Tuning a nanobody against a DUF2158 domain-containing protein

The target, a DUF2158 domain-containing protein from Gammaproteobacteria: MIEIGRIGLIESGDEIGCQVKVVNDSENTDGFLILTGKNLRDPKVEAFDGWVENEKELSGYFEESKWVIKWL

The starting nanobody: QVQLQESGGGLVQPGGSLRLSCAASGRTARRGSISWFRQAPGKEREFVAVAYRAGGYTFYADSVQGRFTVSRDDAKNTVYLQMNSLKPEDTAVYYCAIIIRRSPSSEEAYWGQGTQVTVSS

Folding the sequences together gives this model.
């Protein structure tokens, strides 16, 4: 369901119309980064990051956001 | 715990340059983006720039775009703010902050003590 490393399109929920990407950051922070923004391939376009400790918290983040994602 | 130490502030003439540093320590400091904010006398604190955790992402307030550059030294967990073409309107206390978003509705924020930047002839 959550495709780590892929860019998805948020089709419903918080930040609808933005892209999302989950990065496994275990080597640096022992957790996952959750990136959202209008264009995650363009570093000059505003993006936001979240951080969660594990896969359970990652799933909770998606559930709280009420996201339906189309993985690209 | 997170500790943040700003440095590099001072008095400079209009058109001049300064480079601010924000050294962050503690294991939690690597889990969030490092942002710069500023607060001028009698005004609300305002966003200046952010260096996101994901490499290469930076973002600037319109008022500083093209004049300020934020950069990150991951080995030292330090963020820099290069301020060029300074104007009297840039006079403020500059704060760095680490912002960790743990859920869509919840952020943890850690603030430094601030460093004074004064642009005056």
């Amino acid at each position: 369901m959550i495709e780590i490393g892929r860019i998805g399109l948020i089709e419903s929920g918080d930040e609808i119309g933005c892209q999302v990407k989950v990065v496994n950051d275990s080597e640096n922070t022992d957790g996952f980064l959750i990136l959202t923004g209008k264009n995650l391939r363009d570093p000059k376009v505003e993006a936001f990051d979240g951080w969660v400790e594990n896969e359970k918290e990652l799933s909770g983040y998606f559930e709280e956001s009420k996201w339906v994602i189309k993985w690209l | 715990q997170v500790q943040l130490q700003e440095s590099g502030g001072g008095l400079v003439q209009p058109g001049g340059s300064l480079r601010l540093s924000c050294a962050a320590s503690g294991r939690t400091a690597r889990r969030g983006s490092i942002s710069w904010f500023r607060q001028a006398p009698g005004k609300e604190r305002e966003f200046v720039a952010v260096a996101y955790r994901a490499g290469g992402y930076t973002f600037y307030a319109d008022s500083v775009q093209g004049r300020f550059t934020v950069s990150r030294d991951d080995a030292k967990n330090t963020v820099y703010l290069q301020m060029n073409s300074l104007k009297p309107e840039d006079t403020a206390v500059y704060y760095c902050a680490i912002i960790i978003r743990r859920s869509p509705s919840s952020e943890e924020a850690y603030w430094g003590q601030g460093t004074q930047v004064t642009v005056s002839s």

The site centres on the target strand F48–V52, flanked by the loop L40–A47 and a helix bearing E57, Y61, E64 and S65. The binder's CDR1 rests R31 on target T29 and W51. CDR2 lays Y52, Y57 and F59 against the loop, while R53 forms a salt bridge with target D25. In CDR3, R101 pairs its backbone with target W51, R102 bridges to target E57, and P104 sits on the helix.

Nothing here has been assayed; all structures and effects on binding are a model's predictions. Numbering is sequential along each chain, with no antibody scheme. Swaps are always in the binder, and the parent sequence is the best design so far.

The first design combines R102V, S103T and P104A, and is a predicted regression from the parent sequence. Binder R102 lay against target W51 and paired with E57, whereas the short, uncharged valine only grazes the surface. A104 keeps the proline's helix contacts. The lost salt bridge is a plausible cost, though the swaps cannot be separated.

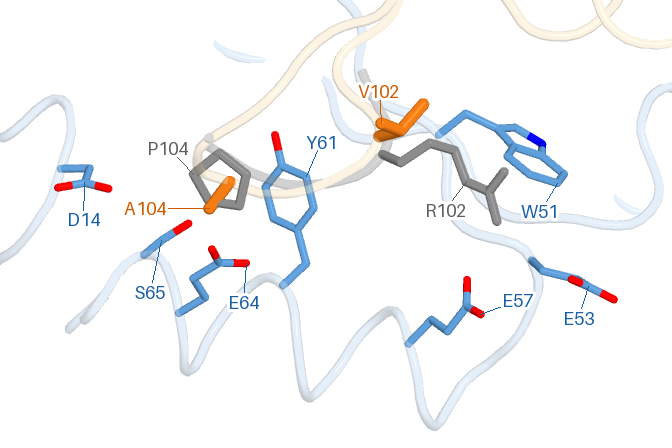
P104A and R102V near target W51, E57 and Y61, with old side chains gray, new ones orange and target residues blue. Each close-up shows one of several predicted models, with close polar atoms joined by dashes; a bond that most other predictions lack is treated as absent in the text.

With S103G and P104L, predicted affinity decreases. Binder P104 fitted against target Y61, E64 and S65, but the model cannot place this variant reliably. Proline restricts the backbone and glycine frees it, so together the swaps may loosen CDR3.

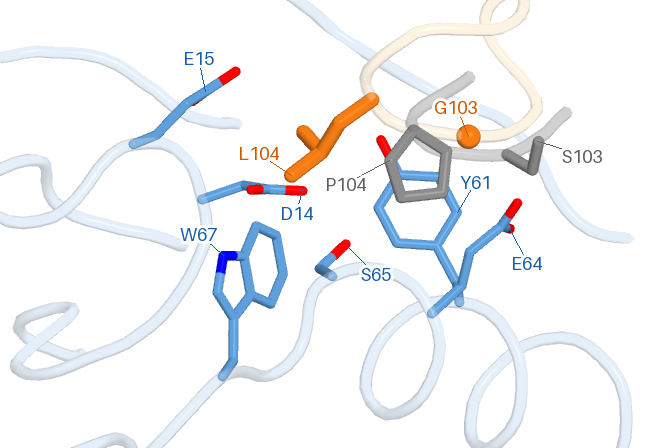
P104L and S103G beside target Y61, E64 and S65.

R31S with P104R is likely detrimental to binding. Serine offers less surface to target T29 and W51 than arginine did, and a long, charged chain replaces the compact proline at the helix. With no dependable model of the complex, either could be responsible.

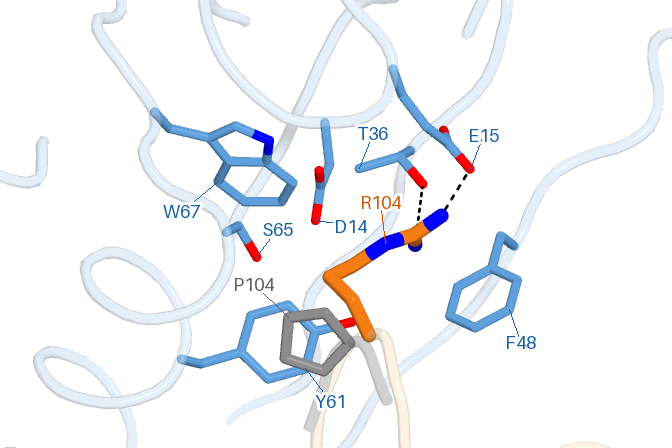
P104R near target Y61, S65 and W67.

R30L, R31F and S33K produce predicted binding about equivalent to the parent sequence's, so they are not kept. Binder F31 covers target T29 and W51 as arginine did, suggesting that this position supplies surface more than charge. Binder L30 and K33 trade faint contacts for no lasting ones.

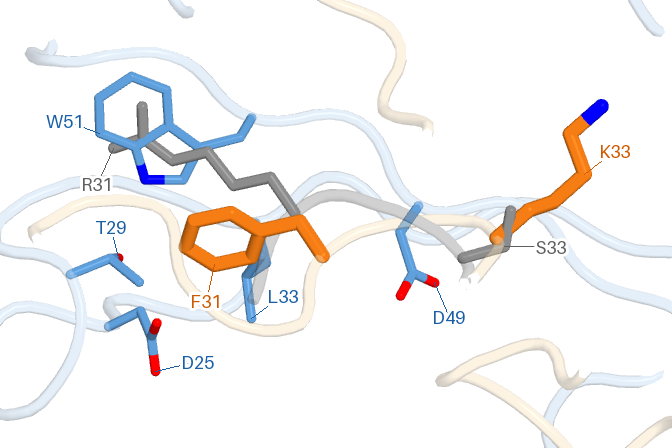
R31F and S33K near target T29, D49 and W51, with the old binder laid onto the new pose.

Y52S with R53E gives essentially no predicted change, and the parent sequence stays. Serine gives up the tyrosine's contacts with target A47 and F48. Glutamate puts a like charge near target D25, but hydrogen-bonds to N28 and keeps the backbone bond to D49. Binder R101 also gains contacts with target E15 and F48, which may offset the losses.

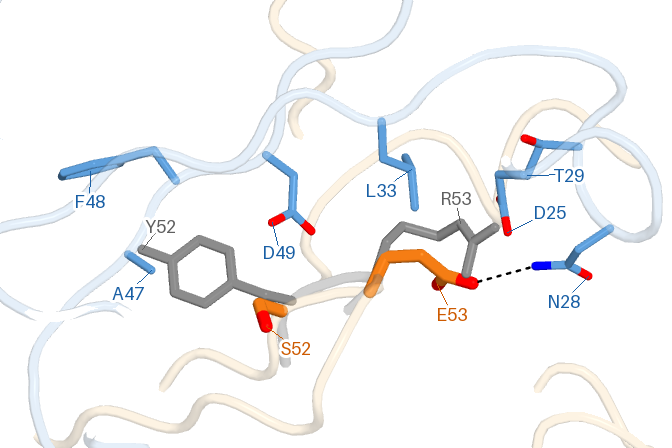
R53E and Y52S near target D25, N28, A47 and D49.

For Y57S, F59V and P104G, predicted affinity falls sharply, and the binder's position becomes uncertain. The aromatic rings had covered target L40, P43 and E46. Smaller side chains probably leave that loop uncovered, while glycine removes the proline's contribution at the helix.

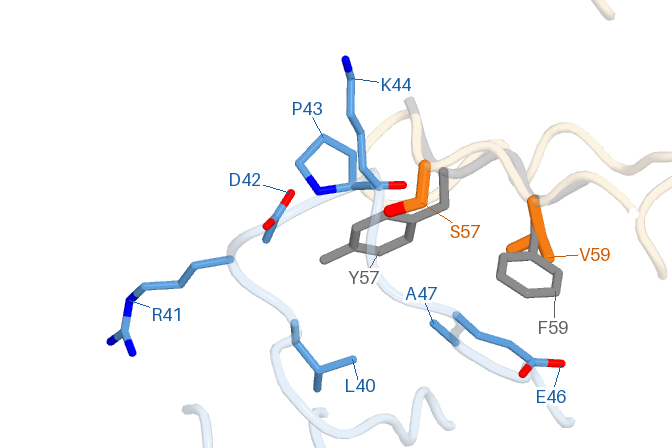
Y57S and F59V by target L40, P43 and E46, with the variant laid onto the earlier design's pose.

S33T, T58N and S103L are expected to be strongly detrimental. The original residues only brushed the target, at D49, P43 and the helix respectively, and no reliable arrangement emerges for the variant. These light contacts do not explain so large a loss.

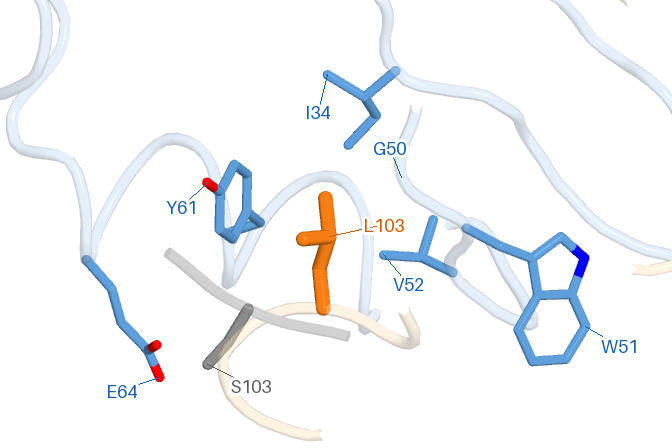
S103L near target W51, Y61 and E64.

Y57F with F59L produces tighter predicted binding, and this design becomes the parent sequence. Without its hydroxyl, binder residue 57 loses the hydrogen bond to the backbone of target L40 and shifts onto V45 and E46. The smaller L59 just reaches target E46, and binder A54 gains a backbone bond to target D49. CDR2 may be settling more comfortably, though neither swap can claim the gain alone.

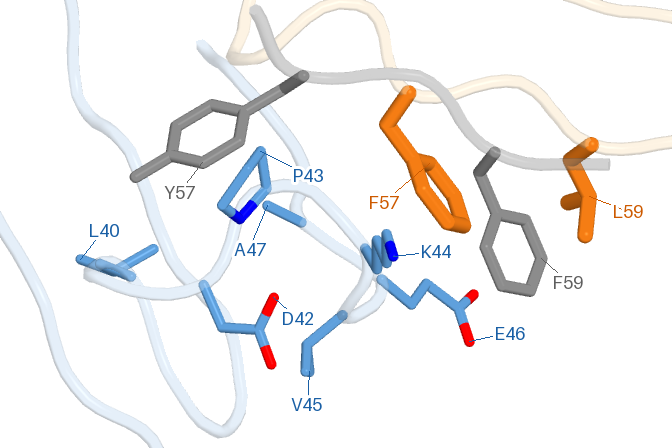
Y57F and F59L along target L40, P43, V45 and E46.

F57Y, S103T and P104A make a large predicted regression from this new parent sequence. They restore the hydroxyl facing the target loop, add a branched side chain by the helix and remove the proline ring. The model finds no convincing placement from which to read new contacts.

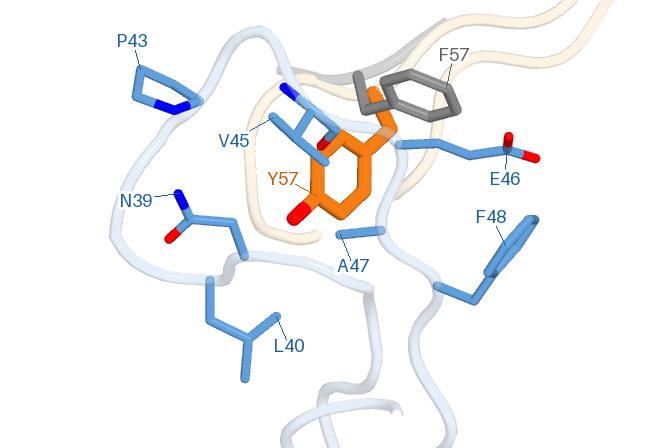
F57Y near target L40, V45 and E46, with the variant laid onto the earlier design's pose.

With L59F, R102V and S103T, computed affinity drops steeply, and the binding geometry is unresolved. Valine cannot reproduce the arginine's salt bridge to target E57, and the restored ring at binder position 59 evidently does not rescue the combination.

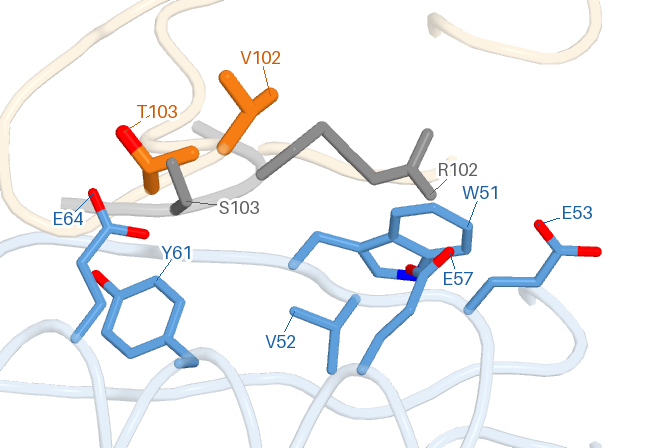
R102V and S103T near target W51, E57 and Y61.

L59F, S103T and P104A are likely very detrimental to binding, again leaving no trustworthy complex. Binder R102 is retained here, so it is not sufficient by itself. Losing the proline against target Y61, E64 and S65 is one possible cause.

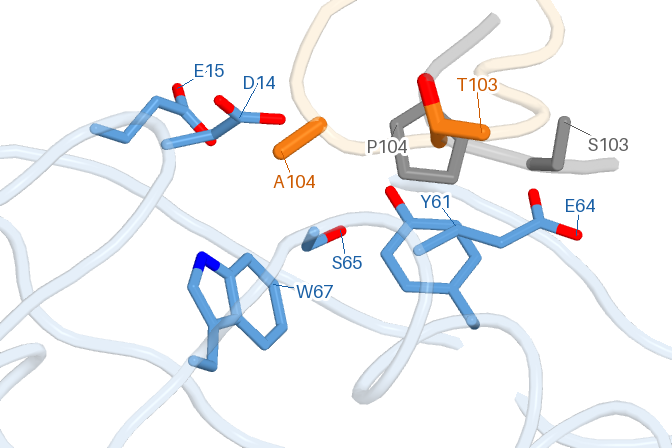
P104A and S103T beside target Y61, E64 and S65.

F57Y with S103T produces looser predicted binding. Tyrosine regains its hydrogen bond to target L40 and lies against D42, P43 and A47, but binder A54 loses its backbone bond to target D49. T103 touches the helix as lightly as serine did. Extra contacts at one residue thus need not improve the whole. The earlier design with these same swaps plus P104A fares much worse, which points to a real role for the proline.

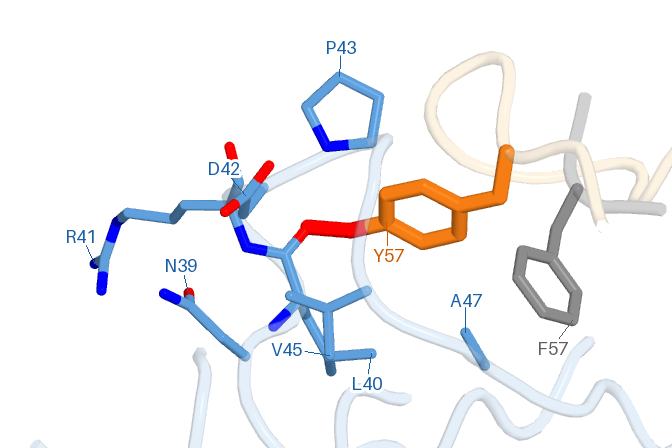
F57Y near target L40, D42, P43 and A47.

L59F with R102V is a predicted regression. Binder F59 spreads over target K44, V45 and E46, but V102 gives up both W51 and the E57 salt bridge, only skimming Y61. The loss at 102 seems the likelier cause. Adding S103T to this pair, as tried above, deepens the decline, so threonine is not always harmless.

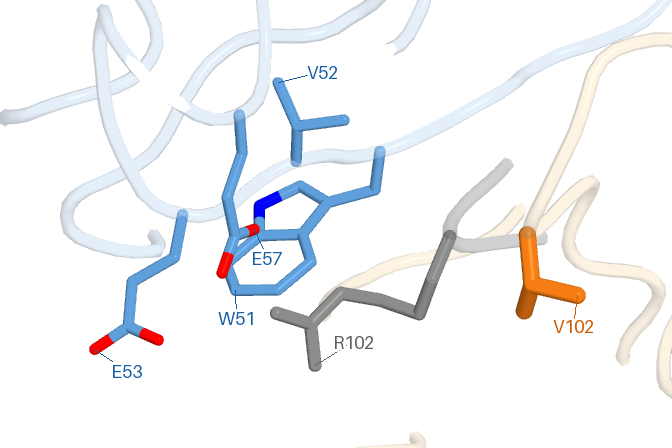
R102V near target W51 and E57.

For R102F, S103I and P104Y, predicted affinity decreases greatly, with no well-defined complex. Bulky, uncharged residues now fill this stretch of CDR3. They may crowd the target helix, and none can balance the charge of its E57.

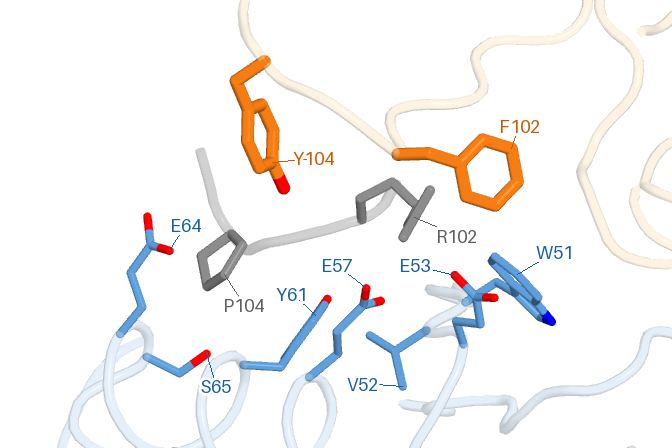
P104Y and R102F near target W51, E57 and Y61, with the variant laid onto the earlier design's pose.

R53Y with R102Q is expected to be highly detrimental, and the model cannot settle on a placement. The swaps remove the positive partners of target D25 and E57. Since an earlier design tolerated R53E, suspicion falls more on position 102, although tyrosine's bulk at 53 could also matter.

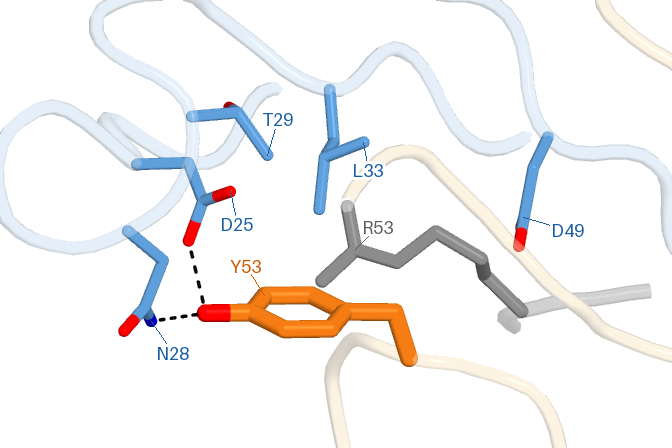
R53Y near target D25, L33 and D49.

R101L with S103L produces much looser predicted binding and an uncertain pose. Binder R101 bonded to target W51 through its backbone, which leucine could do in principle. The loss may instead reflect the arginine's reach toward target E15, seen in several variants, or poor accommodation of leucine at 103.

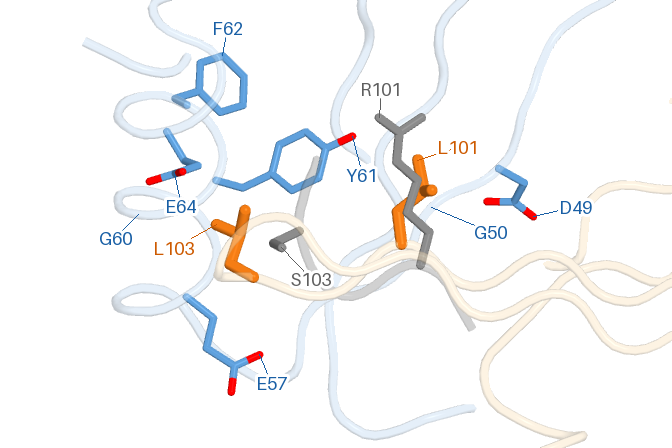
R101L and S103L near target D49, G50, Y61 and E64.

R27E, R53G and R102I give a severe predicted regression, with no credible docking. In the parent sequence these arginines pair with target D30, D25 and E57 respectively. Removing them all, and reversing one charge, probably spoils the match to this acidic surface.

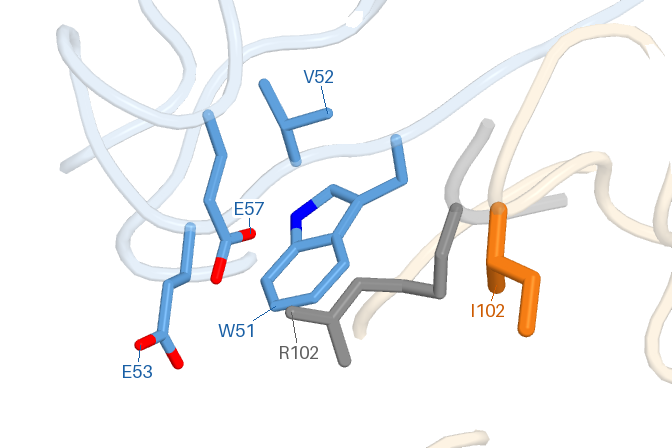
R102I near target W51 and E57.

With G55L, L59F and S103T, predicted affinity increases greatly, and the swaps are carried forward. Binder G55 had only grazed target P43, whereas leucine nestles against target L35 and L40. F59 covers target K44, V45 and E46, and T103 remains a light contact. Binder S33 gains hydrogen bonds to target D49, while R27 and R30 lose contacts. Since the other swaps also appear in weaker designs, burial of the hydrophobic patch by L55 is the most attractive explanation, but G55L is not tested alone.

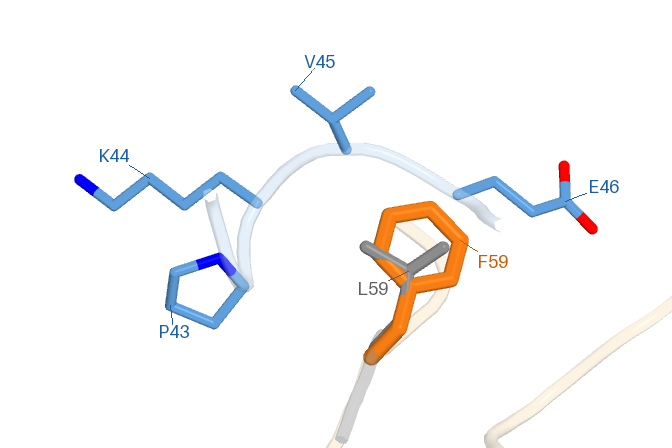
L59F against target K44, V45 and E46, with the old binder laid onto the new pose.

This is the best design overall, confidently modelled and predicted to bind far better than the start. It carries G55L, Y57F and S103T, with position 59 returned to phenylalanine.

The final sequence: QVQLQESGGGLVQPGGSLRLSCAASGRTARRGSISWFRQAPGKEREFVAVAYRALGFTFYADSVQGRFTVSRDDAKNTVYLQMNSLKPEDTAVYYCAIIIRRTPSSEEAYWGQGTQVTVSS

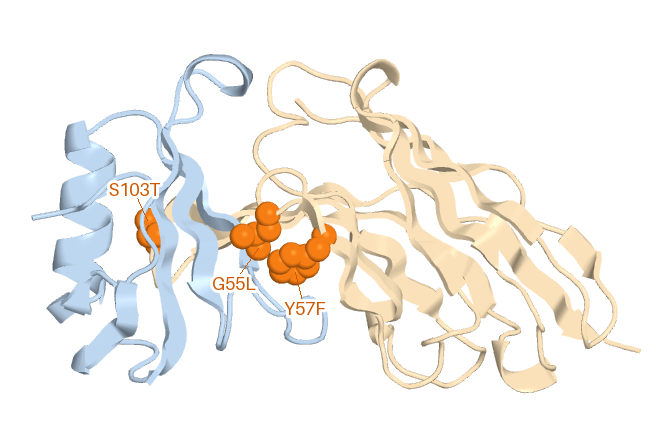
The final complex, with the target pale blue, the binder pale orange and side chains that differ from the start as orange spheres.

The predictions favor a binder that presents hydrophobic side chains to the target loop and positive ones to the nearby acids. In CDR2, this means leucine at 55 against target L35 and L40, phenylalanine at 57, now resting on target L40, D42 and P43, and a large nonpolar residue at 59 over K44–E46. In CDR3, R101 pairs its backbone with the target strand and reaches E15, R102 covers target W51 and bridges to E57, and P104 fits the helix, with S105 hydrogen-bonded to target E64. Binder positions 31, 52 and 53 appear more forgiving.

The predictions argue against replacing binder R102 or P104, since every design that does so falls behind, always with other swaps present. They also discourage leucine or isoleucine at binder position 103, shrinking 57 and 59 together, and stripping away the arginines that face the target's acidic residues.